Fitting a minibinder to a HEAT repeat protein

The target is a HEAT repeat domain-containing protein from Bacteroidales, or possibly one domain of it. Its binding site spans several helices and loops, where hydrophobic patches lie among charged side chains.

Target sequence: MTTLIDYDKLNSANPQEKYGCAKVLIRIAQENPLLLYPDFPLWSEMLEHANNILKWTAIDLIGYLSAIDTENKINDLFPVLRTLLHGGQLITCNHAIFTFGLIGKNKPEYTRQVIDELLAIQNDTFDTDECKAIATGKVLDVFKSYGPNLRDTPEVLAFVREATSSRRDSTKKKAESLLKKIVNNDPTSR

Starting minibinder, 87 residues: SEEEEERERRLAKRYARLMIELARQAKTASGEEREALKKELRKAFHKLYAGFIDSPFDIPEIIVQAMIEALAEGKDDGSIDLDFVFE

The two are predicted to dock like this:
């Protein structure tokens, strides 16, 4: 498999080169993910990178690659993705929420599993109540993107109702807006 | 808007300066003091993140760029490693 991207920059001692490369990879994943798919093992390996910026980059890359994962390579990543989702590290968790959300949207065979994993955040321990409220807000964003089909999922409705009591104003407002669309049978949800 | 983006970049720069200073102090500290400074560094990072979480902008890019700019402004002597900051 031939790559056109100089991945060696991810190892550069120069921050502009290292983090510039990470930014370029995200842009390619968004615009032309087939260019990155042949190197899927590299992106998988980066999910456990000691540098958090590169680790978060890898999580996002997997999410974008889910749009074209015809070989279903993502199936083998659920154990590590669950660890990243439930590990109590807020920013890592939010990137995992984003990527689980894309997987559930792009690969319908996983939608129910994704919903169950995101609902399970309610049972996770975070450093603060505010961290948990932030993660809850990101889960609400994913559920909003899935649209009105979620009105038939009582567990999601219960999650949204609970979130309307959030002490974090932005999370509360997201929950109230989403609840209104679900309850009032609004046909548009995106 | 460009105005909202500029305000958020200014906020990111203020927190980046704080994070660099905490990292500088932690590099010369040991034991309990080092761990307390790393905890303060993580708290600053989380407060910055919380300020951007509802923003449409690429949060990691904004943070990384702010850190690079703050290192250049602070006359960094090469003692601060961003890998340490992002641990």
């Amino acid at each position: 498999m031939t790559t056109l991207i100089d991945y060696d920059k991810l190892n550069s001692a120069n921050p502009q080169e290292k983090y510039g490369c990470a930014k370029v990879l995200i842009r390619i994943a968004q615009e032309n993910p087939l260019l990155l798919y042949p190197d899927f093992p590299l992106w998988s390996e980066m999910l456990e990178h000691a540098n958090n910026i590169l680790k978060w980059t890898a999580i996002d890359l997997i999410g974008y690659l889910s749009a074209i994962d015809t070989e279903n390579k993502i199936n083998d990543l659920f154990p590590v993705l669950r660890t990243l989702l439930h590990g109590g590290q807020l920013i890592t968790c939010n990137h995992a929420i984003f990527t689980f959300g894309l997987i559930g949207k792009n690969k319908p065979e996983y939608t129910r599993q994704v919903i169950d994993e995101l609902l399970a955040i309610q049972n996770d321990t975070f450093d603060t109540d505010e961290c948990k409220a932030i993660a809850t807000g990101k889960v609400l964003d994913v559920f909003k993107s899935y649209g009105p089909n979620l009105r038939d999922t009582p567990e999601v409705l219960a999650f949204v109702r609970e979130a309307t009591s959030s002490r974090r104003d932005s999370t509360k407002k997201k929950a109230e807006s989403l609840l209104k669309k679900i309850v009032n049978n609004d046909p548009t949800s995106r | 808007s460009e105005e909202e983006e500029e305000r958020e970049r200014r906020l990111a720069k203020r927190y980046a300066r704080l994070m660099i200073e905490l990292a500088r102090q932690a590099k010369t500290a040991s034991g309990e003091e080092r761990e307390a400074l790393k905890k303060e560094l993580r708290k600053a990072f989380h407060k910055l993140y919380a300020g951007f979480i509802d923003s449409p902008f690429d949060i990691p890019e904004i943070i990384v760029q702010a850190m690079i700019e703050a290192l250049a402004e602070g006359k960094d002597d090469g003692s601060i490693d961003l890998d340490f900051v992002f641990e």

Every structure and change in binding here is computed rather than measured in a lab.

At the start, binder helix 2 lies against target W56, L90, I91, N94 and I134, and the following loop reaches target R168 and K174. Binder helices 3 and 4 cover the region around target P15, Y19 and I53. Each mutant is built from, and compared with, the best design so far.

Problem. The binder's last residue, E87, grazes target A50 and N52. Rate E87->L: helps, hurts, or neutral?

Solution. It hurts predicted binding, so E87 stays. The mutant cannot be placed confidently on the target, leaving no contacts to explain why.

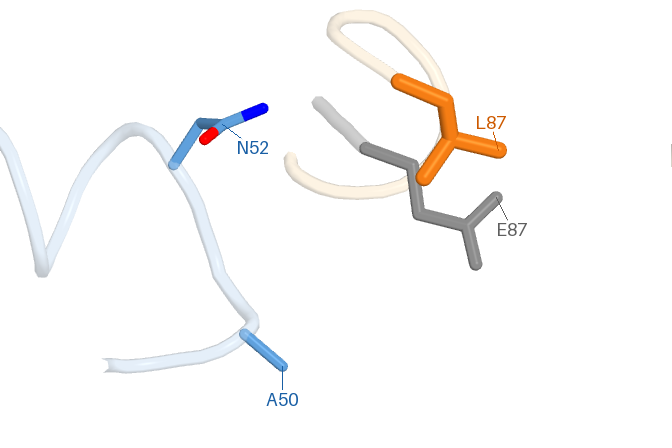
E87->L near target A50 and N52, with the old side chain gray, the new one orange and target residues blue. Throughout, dashed lines are the polar contacts of just the one model drawn; the text goes by what most predictions agree on, which may be fewer bonds.

Problem. F45, in binder helix 2, rests against target W56 and I91. Determine whether binding rises after F45->L.

Solution. Yes, it is predicted to rise, and L45 is kept. Leucine touches only target I91, while binder R42 gains a salt bridge to target D127 and binder H46 reaches target L90. A smaller hydrophobic side chain may let the helix settle better.

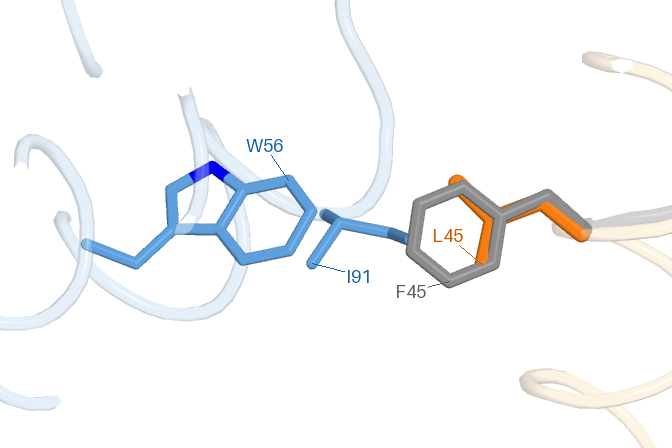
F45->L beside target W56 and I91.

Problem. Next along the binder helix, H46 now contacts target L90 and I91. Would H46->N hurt the binder's grip?

Solution. No, the modelled grip improves, and N46 is carried forward. Asparagine retains the contact with target L90 but not I91. A compact polar residue may suit this spot, close to target D127.

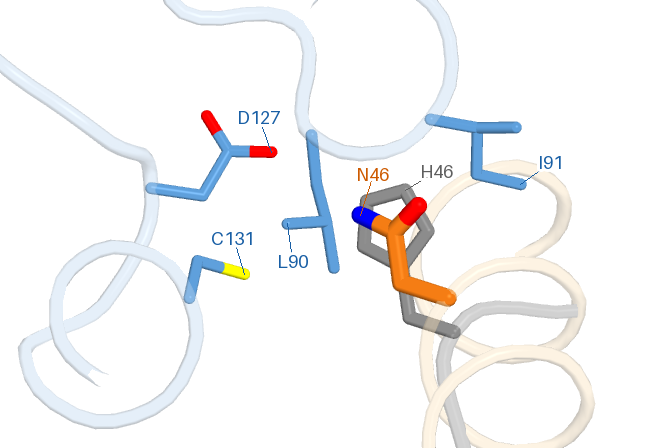
H46->N among target L90, I91, D127 and C131.

Problem. Binder Y49, in helix 2, lies against target L90, I91 and N94, hydrogen bonding to the last. Binder D83, in helix 4, forms a salt bridge with target K18 and hydrogen bonds with target Y19 and N51. Rate Y49->W with D83->Y: helps, hurts, or neutral?

Solution. The pair hurts predicted binding badly and is dropped. Tryptophan keeps the same neighbors without the hydrogen bond, and the new tyrosine merely leans on target N51. Binder N46 gains a hydrogen bond to target D127, and binder F86 meets target W56. The lost polar bonds probably outweigh these gains, though neither replacement can be blamed alone.

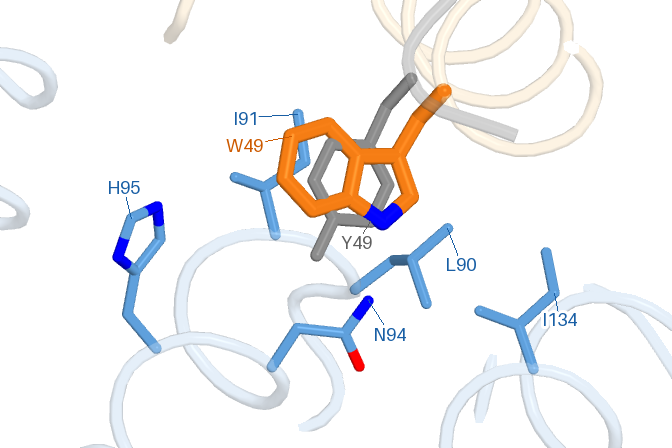
Y49->W among target L90, I91, N94, H95 and I134.

Problem. Binder N46 sits against target L90. Determine whether binding rises after N46->F.

Solution. No, computed binding falls sharply, and N46 stays. The ring contacts target L90, E130, C131 and I134, but the binder shifts. Its R42 loses the salt bridge to target D127, and its L45 leaves target I91. The bulky ring seems to make its contacts at its neighbors' expense.

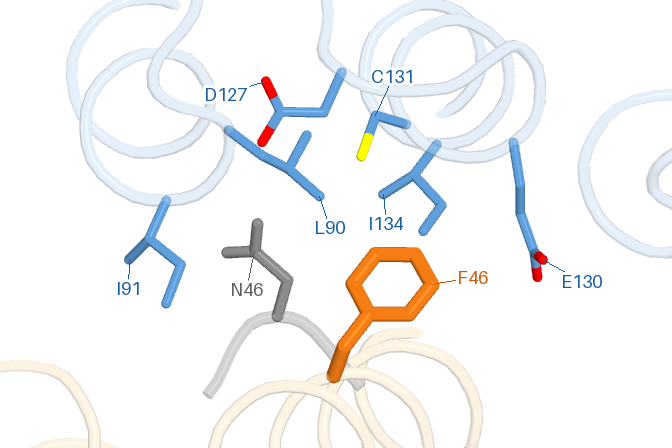
N46->F among target L90, I91, D127, E130, C131 and I134.

Problem. Binder Y49 still contacts target L90, I91 and N94, while D54, in the binder loop after helix 2, forms a salt bridge with target K174. Would Y49->K with D54->Y hurt the grip?

Solution. Yes, it is expected to weaken greatly, and both are discarded. No reliable pose emerges, so the reason is a guess: one replacement puts charge against a hydrophobic patch, and the other removes a lysine's acidic partner.

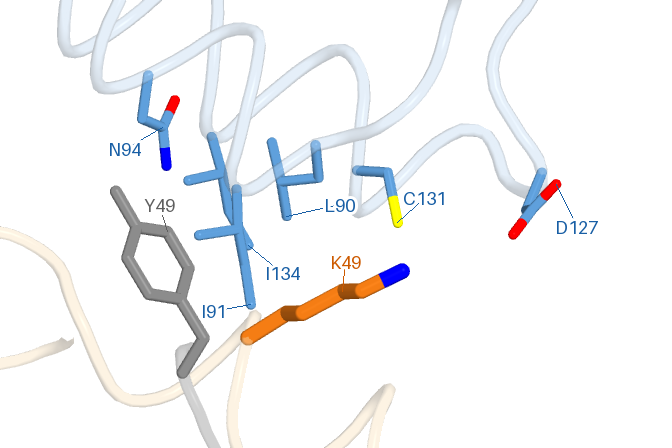
Y49->K with target L90, I91, N94, D127, C131 and I134.

Problem. K75, in a binder loop, has no consistent contact with the target. Rate K75->G: helps, hurts, or neutral?

Solution. Neutral, by prediction, so K75 remains. Glycine makes no lasting contact either, which probably explains the indifference.

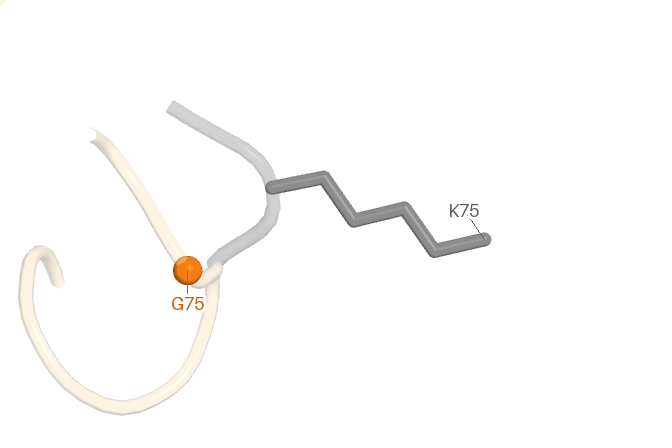
K75->G, with the old binder laid onto the new pose and no target residue close enough to draw.

Problem. Return to binder N46, resting on target L90. Determine whether binding rises after N46->L.

Solution. No, predicted binding falls, and asparagine is retained. Leucine only brushes target L90, T128, E130, C131 and I134, although binder I53 gains contact with target K138. Asparagine has outperformed histidine, phenylalanine and leucine, suggesting that both small size and polarity matter here.

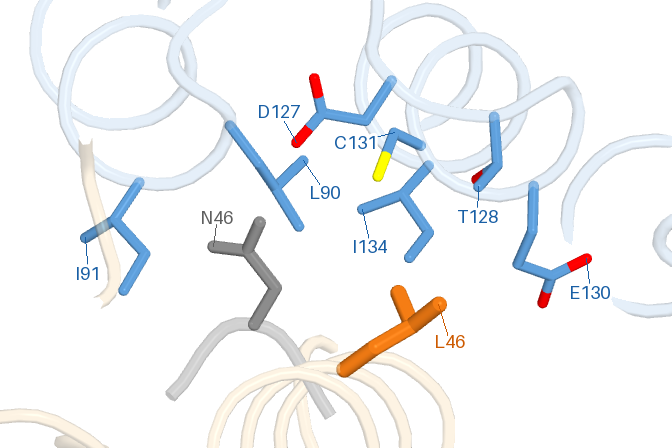
N46->L near target L90, T128, E130, C131 and I134.

Problem. Binder K75 still has no regular partner on the target. Would reversing its charge with K75->D hurt the grip?

Solution. No, modelled binding holds steady, and the mutant is not adopted. Aspartate likewise finds no partner. Binder F86 picks up contact with target Y19, without evident benefit.

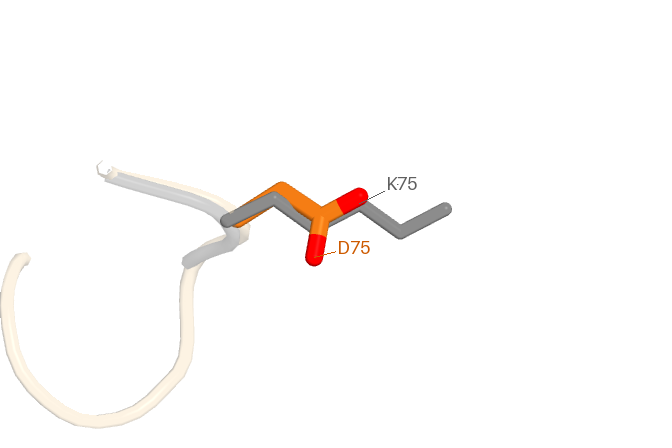
K75->D, with no target residue close enough to draw.

Problem. Binder loop residue D54 pairs with target K174, and the binder's terminal E87 skims target A50 and N52. Rate D54->E with E87->D: helps, hurts, or neutral?

Solution. Together they hurt predicted binding, and neither is kept. Binder E54 pairs with target R168 instead and hydrogen bonds to target S170, while binder D87 skims the same residues as before. Both charges are preserved, so side-chain length probably matters, though at which position is unresolved.

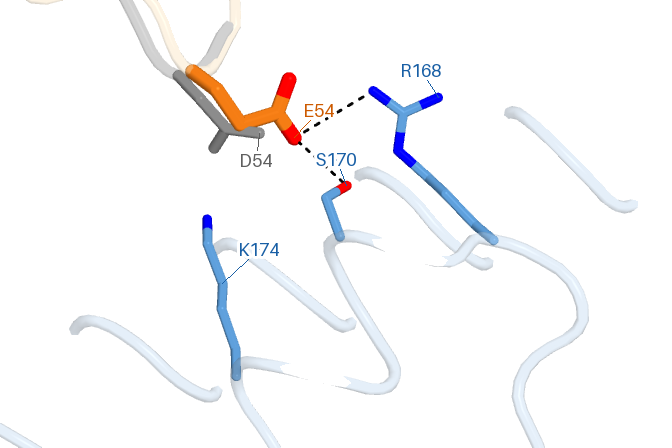
D54->E beside target R168, S170 and K174.

Problem. K43, in binder helix 2, lacks a stable target contact. E61, in binder helix 3, lies against target K23 and forms a salt bridge with it. Determine whether binding rises after K43->L with E61->D.

Solution. Yes, computed binding rises, and both join the best design so far. Binder L43 rests on target D127, and binder D61 preserves the interactions with target K23. Target Y19 gains contact with binder F86 but loses its hydrogen bond to binder D83. The benefit could come from the added packing, the shorter acid, or both.

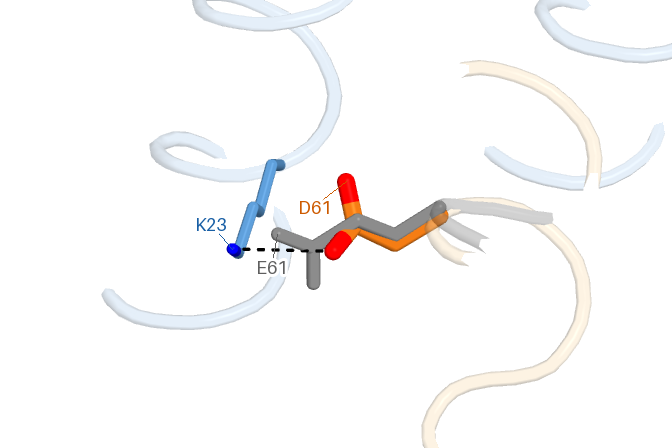
E61->D beside target K23.

Problem. I68, in binder helix 3, touches target P15 and Q16, while L82, in binder helix 4, touches target P15 and Y19. Would I68->F with L82->I hurt the grip?

Solution. Yes, binding is predicted to weaken, so both are set aside. Phenylalanine keeps the same partners, but binder I82 and F86 both lose target Y19. Binder D83 trades its hydrogen bond with target N51 for one with target Y19. Poorer packing around that tyrosine is a plausible cause, though the replacements are not tested separately.

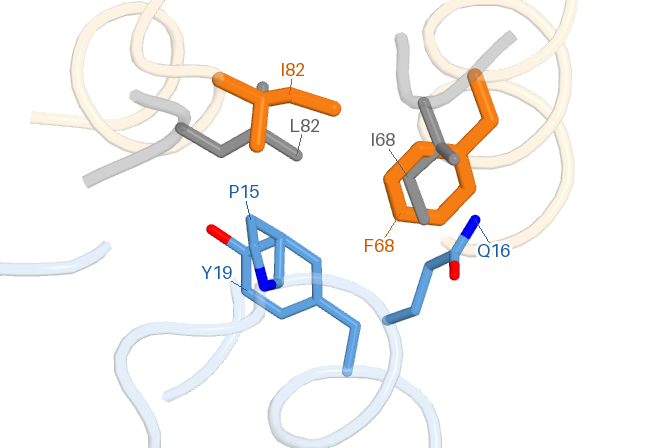
I68->F and L82->I near target P15, Q16 and Y19.

Problem. Neither E35 in binder helix 2 nor D76 in a binder loop consistently reaches the target. Rate E35->R with D76->E: helps, hurts, or neutral?

Solution. The prediction is neutral, and the best design so far stands. The new side chains find no steady partners either, presumably because they lie outside the interface.

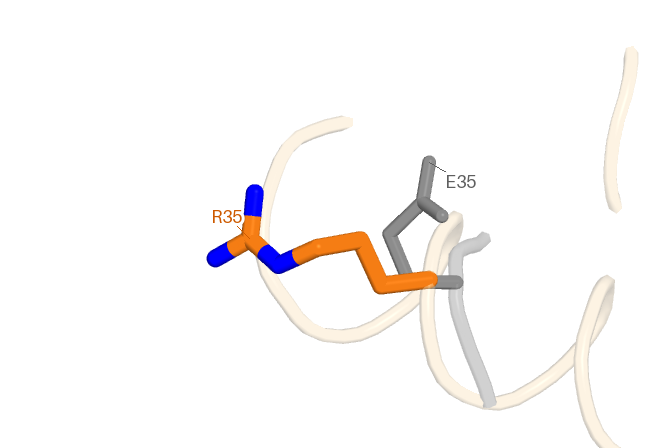
E35->R, with no target residue close enough to draw.

Problem. Q25, in binder helix 1, makes no lasting target contact, and A50, in binder helix 2, lightly touches target E130, I134 and R168. Determine whether binding rises after Q25->R with A50->G.

Solution. No, predicted binding falls steeply, and the pair is rejected. Neither new residue holds a target contact, and the binder adopts a different pose. Glycine may loosen the helix or remove a useful methyl group, but an effect of the arginine cannot be excluded.

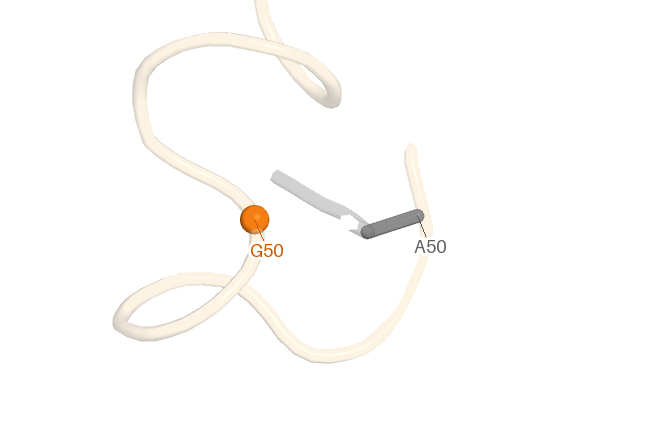
A50->G, with the old binder laid onto the new pose and no target residue close enough to draw.

Problem. E8, in binder helix 1, has no stable partner on the target. Would E8->I hurt the grip?

Solution. No, binding is expected to hold steady, and E8 is left in place. Isoleucine also makes no regular contact, probably being too distant to matter.

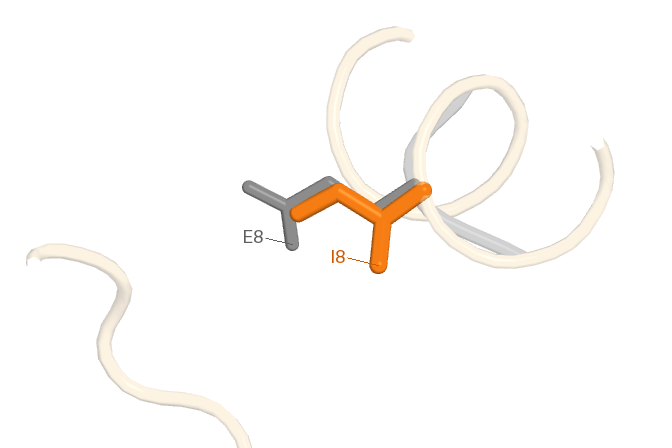
E8->I, with no target residue close enough to draw.

The best design overall carries F45->L, H46->N, K43->L and E61->D. It is predicted to bind far better than the start, with a confidently modelled interface.

Final sequence: SEEEEERERRLAKRYARLMIELARQAKTASGEEREALKKELRLALNKLYAGFIDSPFDIPDIIVQAMIEALAEGKDDGSIDLDFVFE

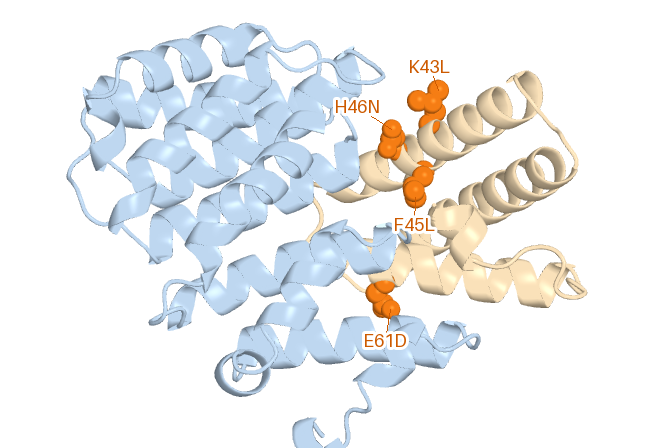
The final complex, with the target pale blue, the binder pale orange and side chains that differ from the start as orange spheres.

Along binder helix 2, the predictions favor leucine over phenylalanine at 45, against target I91, and a small polar residue at 46, where asparagine finally touches target L90 and C131 and hydrogen bonds to target D127. Binder Y49 supplies both packing and a hydrogen bond to target N94, and binder I53 covers target I134. On helices 3 and 4, the binder's hydrophobic V64, I68, L82 and F86 cover target P15, Q16, Y19 and I53.

Complementary charges complete the modelled interface: binder R42 and K47 meet target D127 and E130, binder D54 meets target R168 and K174, and binder D61 and D83 meet target K23 and K18. Binder L43 and D61 are supported only as a pair.

The predictions discourage bulky or hydrophobic residues at binder position 46 and leucine at 87. Paired replacements also suggest caution about disturbing binder Y49, D54 or D83, placing glycine at 50, or loosening the packing around target Y19. Replacements confined to positions away from the interface bring no predicted gain.